Substitutions in a minibinder against MOCS2B

The binder covers a surface of MOCS2B made of strands, loops and neighboring helices. Aromatic and aliphatic side chains are exposed there, with acidic residues along one edge.

Target sequence: MAAQAAQTDGDDLDLCRVQSEPLSHDEAVAFVTSGDCGAISTFLGTTRNNFDGRPVRTLMYEAYAPMAESKMREILREARRAYGIKKACALHRVGEVKIGEASVVLAFASPHRKDALNACAWAIDELKRVVPVWKQEVYADEGADWKANKEWDPAGLAREIRAPPAA

Starting binder: SKEKEEKKKEQAEMLKEIRKVFAKLPDVDANKNDKSKVPEFEKQLKKVIKEIEKLEKKFKDKNVKEVMHQLKIFAEAMLELVKKRR

Modelled complex:
């Protein structure tokens, strides 16, 4: 069987985009919806109104889109390989992400619910670890701090995506 | 205070500088099958890394300097990816 060709031909099975416009959960779900799947899992990362007790007014996100999208595609491909995911979506927002708005949307479709849920949990952790995203916490008192994700390793682009833990 | 005002100014300036750095980074994945592009990618990346080093020294705010340092490591990781294609 020529199963190896399917791994390299997965571009239409994944939707991966960094964008300045608000993210659409409905878009992500519509993309991954498939007749051969019985489950869709999703994750939304949303802006909280505080960090370390300090009131937050908004977050500003920046990413280097070509490599952020490349790393997100690697994550989605690995989810499809390791969990039997049929279609996957990762959207990340840049610019201002107001309180309650989503900075990241993930969606995974699979025949079975455990695969979809496990893939989603693994993918968000891996995304925070390897995708080059910086955020600025803009506080209610007009102070601001730029930060990377605490989990992010700047050298992670040179590293392979970590395989999910064995089931 | 004077420190708070300088920190706020550097935070805003950093946004502009990170965008300039992003505009100068080559899209190494778009051309990864063309090994003839590797020397030019290396040259471009080395130039950008030096520019980030200057920015890191320019800023006084500790958090901004840390982000610039992380951006340098990121650009160095891109250089490593390109070198592996040789």
């Amino acid at each position: 069987m020529a199963a190896q060709a399917a791994q390299t031909d997965g571009d239409d099975l994944d939707l991966c985009r960094v964008q300045s416009e608000p993210l659409s959960h409905d878009e992500a779900v519509a993309f991954v919806t498939s007749g051969d799947c019985g489950a869709i899992s999703t994750f939304l990362g949303t802006t909280r109104n505080n960090f370390d007790g300090r009131p937050v007014r908004t977050l500003m996100y920046e990413a280097y889109a070509p490599m952020a999208e490349s790393k997100m595609r690697e994550i989605l491909r690995e989810a499809r390989r390791a969990y039997g995911i049929k279609k996957a979506c990762a959207l990340h927002r840049v610019g201002e992400v107001k309180i309650g708005e989503a900075s990241v949307v993930l969606a995974f479709a699979s025949p079975h619910r455990k695969d979809a849920l496990n893939a989603c949990a693994w993918a968000i952790d891996e995304l925070k670890r390897v995708v080059p995203v910086w955020k600025q916490e803009v506080y209610a008192d007009e102070g601001a701090d730029w930060k990377a994700n605490k989990e992010w390793d700047p050298a992670g682009l040179a590293r392979e995506i970590r395989a999910p833990p064995a089931a | 205070s004077k420190e708070k005002e300088e920190k706020k100014k550097e935070q805003a300036e950093m946004l502009k500088e990170i965008r300039k750095v992003f505009a100068k980074l080559p899209d190494v994945d778009a051309n990864k099958n063309d090994k003839s592009k590797v020397p030019e990618f290396e040259k471009q990346l080395k130039k950008v890394i030096k520019e980030i080093e200057k920015l890191e020294k320019k800023f006084k705010d500790k958090n901004v300097k840390e982000v610039m340092h992380q951006l340098k490591i990121f650009a160095e990781a891109m250089l490593e990816l390109v070198k592996k294609r040789r």

All structures here are computed, and every effect on binding is a judgment of a modelled interface rather than a measurement. Each candidate is built from the baseline, the best design so far, and compared with it.

1. Ile73Met alters a residue of binder helix 3 that rests on the target's Pro154 and Ala155. Predicted binding is essentially unchanged, and the baseline stays. Methionine keeps the Pro154 contact but lets go of Ala155, which suggests that touching Ala155 matters little here.

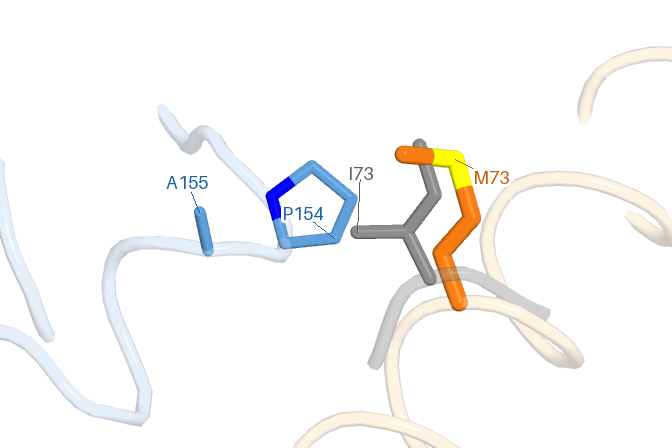
Ile73Met beside the target's Pro154 and Ala155, with the old side chain gray, the new one orange and target residues blue. Dashes in these pictures mark polar contacts in a single prediction; the description keeps to bonds found in a majority of the models.

2. Met14Arg/Leu71Val/Ala77Ile/Leu81Gln changes four nonpolar residues, which touch, respectively, the target's Trp146, Trp134, Ala155 with Leu157, and Ala158. The predicted loss is large, and the candidate is dropped. No reliable binding arrangement emerges, so new contacts cannot be read. Putting charged and polar groups against hydrophobic partners may contribute, but no single substitution can be blamed.

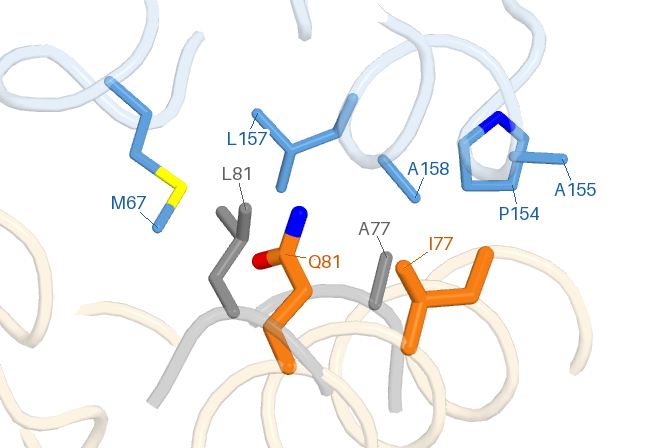
Ala77Ile and Leu81Gln near the target's Met67, Pro154, Ala155, Leu157 and Ala158.

3. The next candidate is Pro26Ala/Asn63Phe/Phe74Arg/Ala77Leu. Pro26 forms a backbone hydrogen bond with the target's Tyr64, Asn63 hydrogen-bonds to its Asp145, and Ala77 meets its Ala155 and Leu157. Phe74 sits among the target's Tyr64, Met67, Pro132, Trp134, Trp152 and Leu157. Predicted affinity decreases sharply, so the baseline holds. The binder's placement is uncertain, but burying arginine's charge in that hydrophobic hollow is one plausible cost.

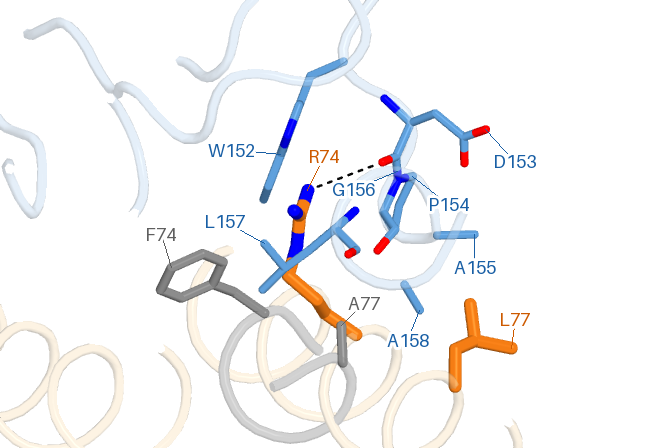
Phe74Arg and Ala77Leu with the target's stretch from Trp152 to Ala158.

4. Lys8Glu/Arg19Glu/Leu25Ser/Phe74Leu revisits that hollow and also alters helix 1. There Lys8 and Arg19 form salt bridges with the target's Glu142 and Glu62, while Leu25 lies against its Tyr64. The set is predicted to destabilize the complex severely and is discarded. Again the model finds no dependable fit. Both charge reversals would set acid against acid, a likely penalty, although their effect cannot be separated from the others.

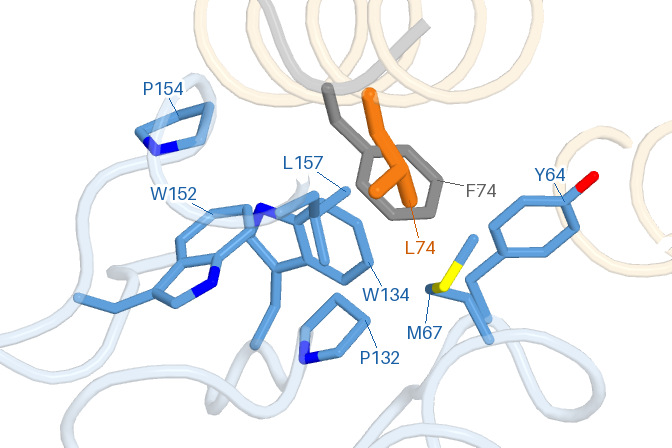
Phe74Leu among the target's Tyr64, Met67, Pro132, Trp134, Trp152, Pro154 and Leu157.

5. In Lys7Met/Lys8Ile/Leu25Gln/Asp27Asn, the original lysines pair with the target's Asp145 and Glu142, and Leu25 and Asp27 touch its Tyr64 and Pro66. Predicted binding is much weaker, leaving the starting design as baseline. With no trustworthy structure, one can only infer that removing salt bridges while making the partner of Tyr64 polar sacrifices too much.

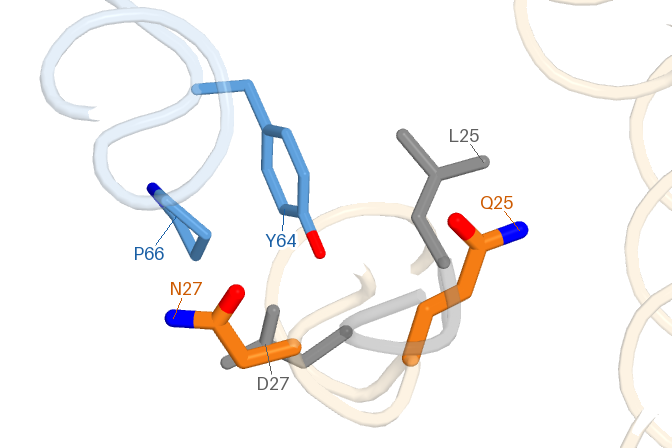
Leu25Gln and Asp27Asn near the target's Tyr64 and Pro66, with the variant laid onto the earlier design's pose.

6. Met78Tyr replaces a helix 3 side chain that touches the target's Met67 and Leu157. The result is a predicted gain, and this candidate becomes the baseline. Tyrosine contacts the target's Tyr64 and Met67, probably covering this nonpolar patch better with its broad, rigid ring. Elsewhere, binder Glu66 reaches the target's Ala148, while binder Leu25 and Asp29 give up hydrogen bonds.

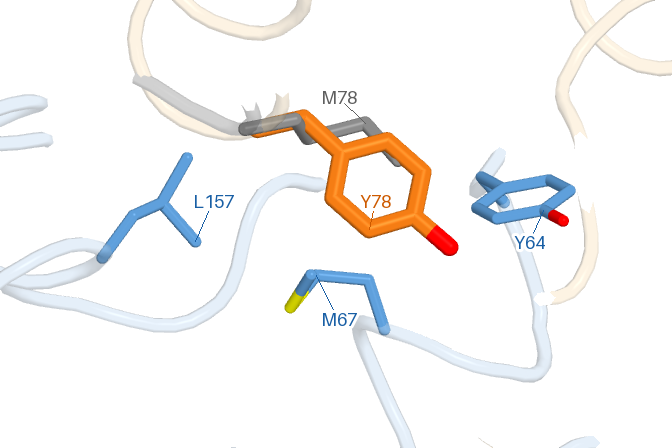
Met78Tyr with the target's Tyr64, Met67 and Leu157.

7. Arg19Tyr/Pro26Tyr/Val67Phe/Phe74Leu involves both binding helices. Arg19 pairs with the target's Glu62, Pro26 bonds through the backbone to its Tyr64, Val67 touches its Trp134 and Trp146 through Ala148, and Phe74 occupies the hollow. Predicted affinity increases, and all four substitutions are carried forward.

The binder shifts on the target. Tyr19 hydrogen-bonds to the target's Glu62 and Ala63 backbone and lies against Ala63, Tyr64 and Trp134. Tyr26 covers the target's Tyr64, Pro66, Met67 and Ser70, Phe67 meets its Trp134, Ala148 and Trp152, and Leu74 rests on its Pro154 and Leu157. The added rings may compensate for the smaller residue at 74, though credit belongs to the set. Phe74Leu was also part of candidate 4, so its value cannot be read from either group alone.

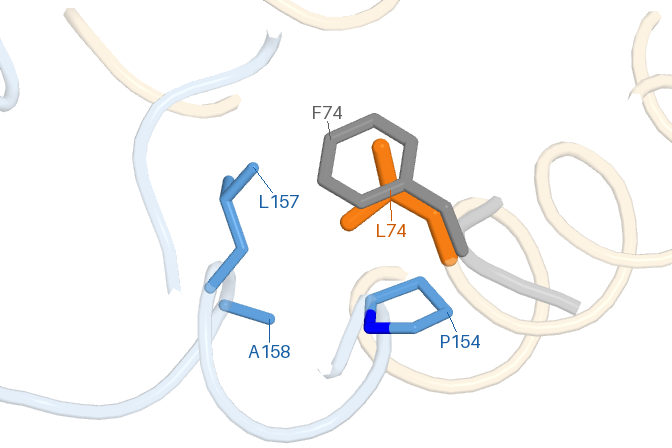
Phe74Leu near the target's Pro154, Leu157 and Ala158, with the old binder laid onto the new pose.

8. Ala23Glu/Lys32Glu/Ala77Arg/Tyr78Phe comes next. Ala23 touches the target's Tyr64, Lys32 lies near its like-charged Lys71, Ala77 meets its Ala155, and Tyr78 now spans its Met67, Leu157 and Ala158. Predicted binding is weaker, and the candidate is set aside. Glu23 still touches Tyr64, but Glu32 finds no lasting partner, Arg77 only grazes the target, and Phe78 retains just Ala158. Thinner packing along helix 3 may outweigh any relief of charge repulsion.

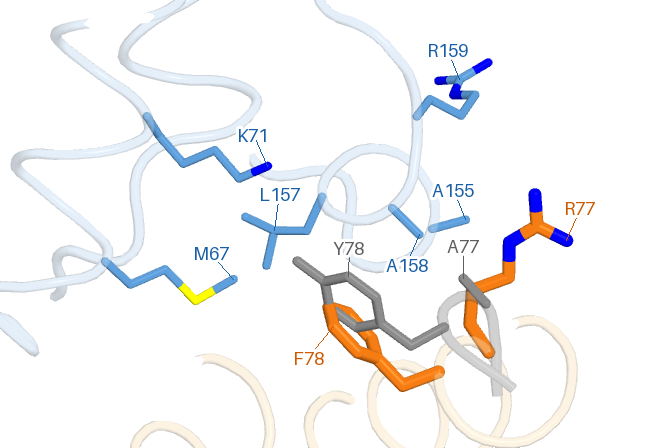
Tyr78Phe and Ala77Arg near the target's Met67, Lys71, Ala155, Leu157, Ala158 and Arg159.

9. Lys7Phe/Leu15Lys/Gln70Phe/Tyr78Ile alters Tyr78 again, along with Lys7, which currently has no steady partner. Leu15 touches the target's Glu62, Trp134 and Trp146, and Gln70 its Trp152. A large predicted loss leaves the baseline in place. Phe7 stays unengaged, Phe70 adds the target's Pro154, and Lys15 forms a salt bridge with Glu62 but leaves Trp134. Ile78 scarcely reaches Ala158. The new contacts apparently cannot repay the lost hydrophobic coverage.

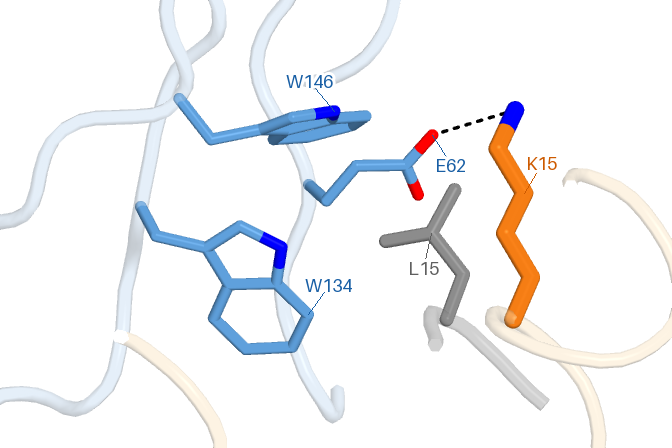
Leu15Lys with the target's Glu62, Trp134 and Trp146.

10. Asn63Asp changes the helix 3 amide that hydrogen-bonds to the target's Asp145. This is predicted to destabilize the complex and is not kept. Aspartate has nearly the same shape, but it cannot donate that bond and brings negative charge close to Asp145. Repulsion is the likely cause, and a regained salt bridge from binder Lys7 to Asp145 does not offset it.

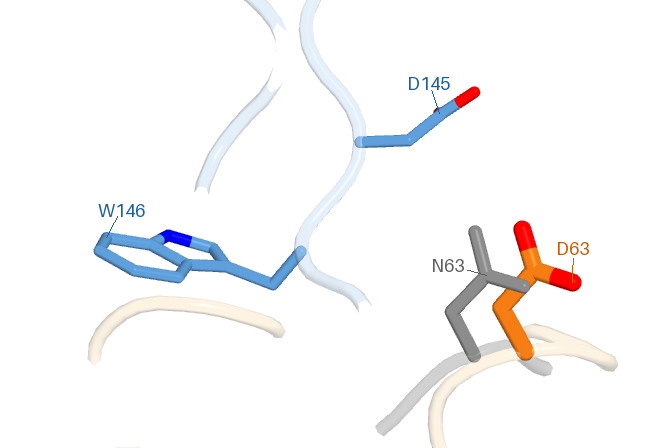
Asn63Asp beside the target's Asp145 and Trp146.

11. Leu15Ile/Asn63Val/Phe67Leu/Tyr78Phe affects the same hydrogen bond, the contacts of Leu15 and Phe67 with the target's tryptophans, and the Tyr78 patch. Predicted affinity decreases, so the baseline stands. Ile15 loses the target's Trp134, while Val63 and Leu67 touch only its Trp146. Phe78 keeps the same partners as tyrosine, so the missing Asp145 bond and reduced tryptophan contact are the more visible explanations.

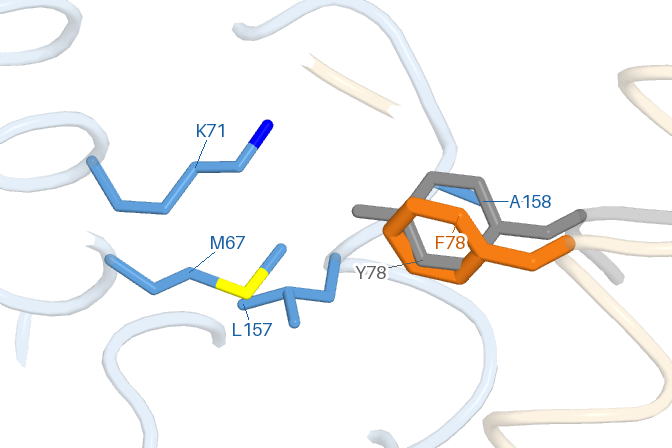
Tyr78Phe with the target's Met67, Lys71, Leu157 and Ala158.

12. Leu15Ile/Tyr19Arg/Phe22Ile/Tyr78Gln combines changes at 15 and 78 with two in the middle of helix 1. There Tyr19 bonds to the target's Glu62 and Ala63, and Phe22 touches its Tyr64, Met67, Pro132 and Trp134. Predicted binding is far weaker, and nothing is retained. Arg19 recovers its salt bridge but lacks the ring's packing. Ile15 loses Trp134, Ile22 loses Pro132, and Gln78 barely brushes the target's Ala158. Removing three aromatic rings together probably leaves the surface poorly covered.

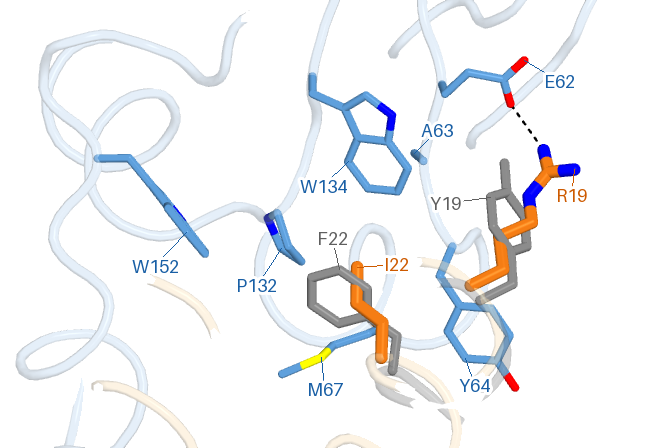
Phe22Ile and Tyr19Arg near the target's Glu62, Ala63, Tyr64, Met67, Pro132, Trp134 and Trp152.

13. Phe22Met tests the residue touching the target's Tyr64, Met67, Pro132 and Trp134 on its own. Predicted affinity holds about level, and the baseline is unchanged. Methionine reaches all the same partners, suggesting that this position needs hydrophobic reach more than a ring.

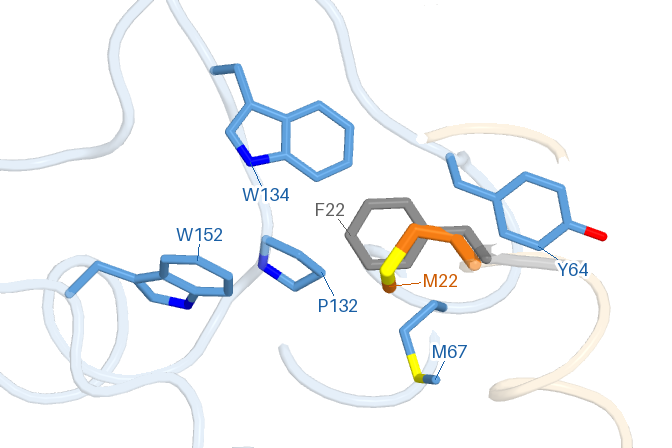
Phe22Met among the target's Tyr64, Met67, Pro132, Trp134 and Trp152.

14. Ala23Phe enlarges a helix 1 residue lying against the target's Tyr64. The outcome is a predicted loss, and alanine stays. Phenylalanine finds no additional partner, while binder Gln11 loses its hydrogen bond to the target's Gln136 and binder Tyr26 leaves its Ser70. The bulky ring may nudge the helix, though the contacts do not settle the cause.

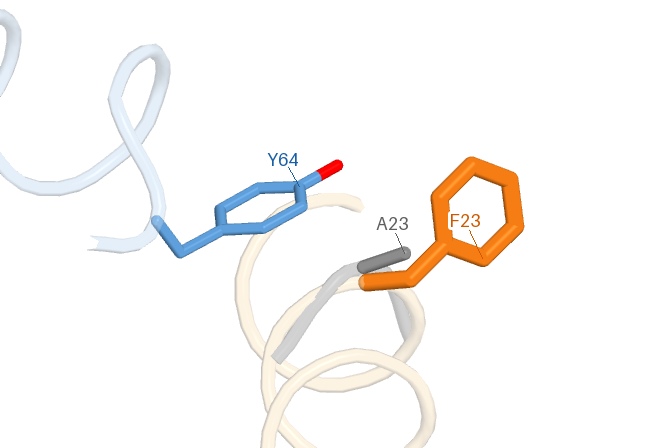
Ala23Phe beside the target's Tyr64.

15. In Ile18Met/Phe22Met/Ala30Gln/Ile73Glu, Ile18 starts against the target's Trp134 and Phe22 against the neighboring nonpolar cluster. Ala30 has no steady partner, and Ile73 touches the target's Pro154 and Ala155. The set is predicted to stabilize the complex and becomes the baseline. Met18 adds the target's Ala63, and Gln30 hydrogen-bonds to its Ser70. Met22 gives up Trp134, and Glu73 keeps only Pro154. Since Phe22Met alone was neutral, the benefit probably involves the other substitutions, perhaps through the new contacts at 18 and 30.

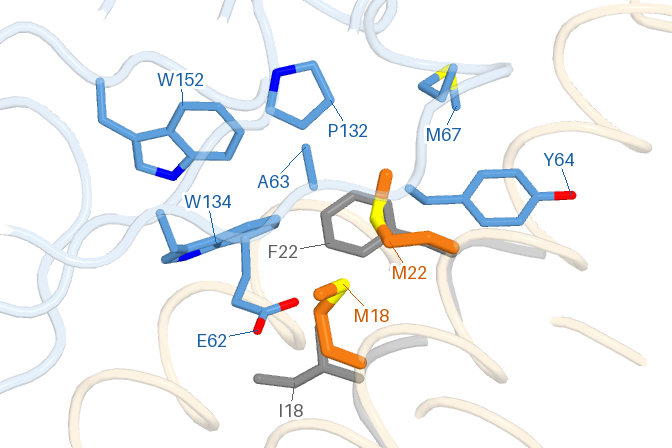
Phe22Met and Ile18Met near the target's Glu62, Ala63, Tyr64, Met67, Pro132, Trp134 and Trp152.

16. The substitutions here are Ala23Lys/Asp29Gln/Phe67Ile/Glu73Asn. Ala23 touches the target's Tyr64, Phe67 its Trp134 and Trp146, and Glu73 its Pro154. Asp29 touches the target's Met67 and pairs with its Lys71, but also lies near its Glu74. Predicted binding is about the same, so the baseline remains. Lys23, Ile67 and Asn73 preserve the old contacts, and Ile67 adds the target's Lys147. Gln29 takes over the Ser70 hydrogen bond from binder Gln30. Shedding an attraction and a repulsion together at 29 may roughly cancel.

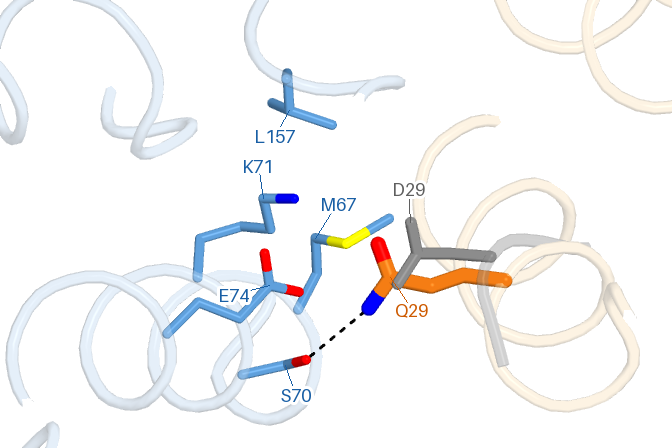
Asp29Gln near the target's Met67, Ser70, Lys71, Glu74 and Leu157.

The best design is candidate 15, which accumulates the substitutions of candidates 6, 7 and 15. Its interface is modelled with confidence, and its predicted binding is far stronger than that of the starting design.

Final binder: SKEKEEKKKEQAEMLKEMYKVMAKLYDVDQNKNDKSKVPEFEKQLKKVIKEIEKLEKKFKDKNVKEFMHQLKELAEAYLELVKKRR

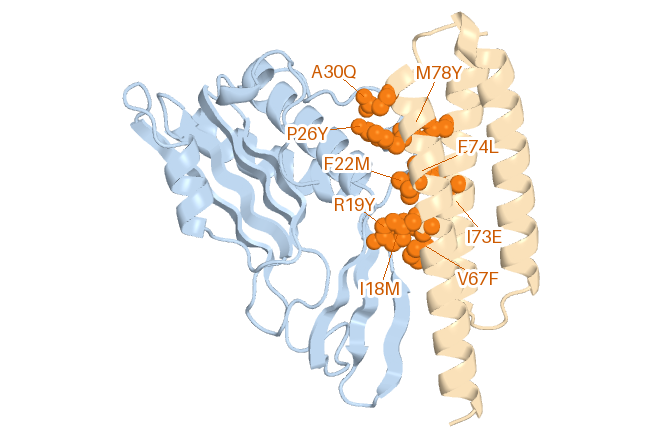
The whole final complex, with the target pale blue, the binder pale orange and side chains that differ from the start as orange spheres.

Against MOCS2B, the predictions favor broad hydrophobic coverage from two helices. On binder helix 1, Met14, Leu15 and Met18 cover the target's Trp146 and Trp134, while phenylalanine or methionine at 22 reaches its Tyr64, Met67 and Pro132. Tyrosines at 19 and 26, introduced as part of a set, flank the target's Tyr64. On helix 3, tyrosine at 78 has the clearest individual support. Binder positions 67, 71 and 74 suit nonpolar side chains facing the tryptophans and Leu157 of the target, whereas 73 tolerates varied chemistry.

At the edges, the predictions favor neutral hydrogen-bonding groups, with binder Asn63 facing the target's Asp145, Gln11 its Gln136 and Gln30 its Ser70, plus lysines near its Glu142 and Asp145. They argue directly against aspartate at binder position 63 and phenylalanine at 23. Less certainly, because these changes came only in groups, they discourage acids facing the target's acidic edge, charges in the hydrophobic center, enlarging binder Ala77, and isoleucine or glutamine at 78.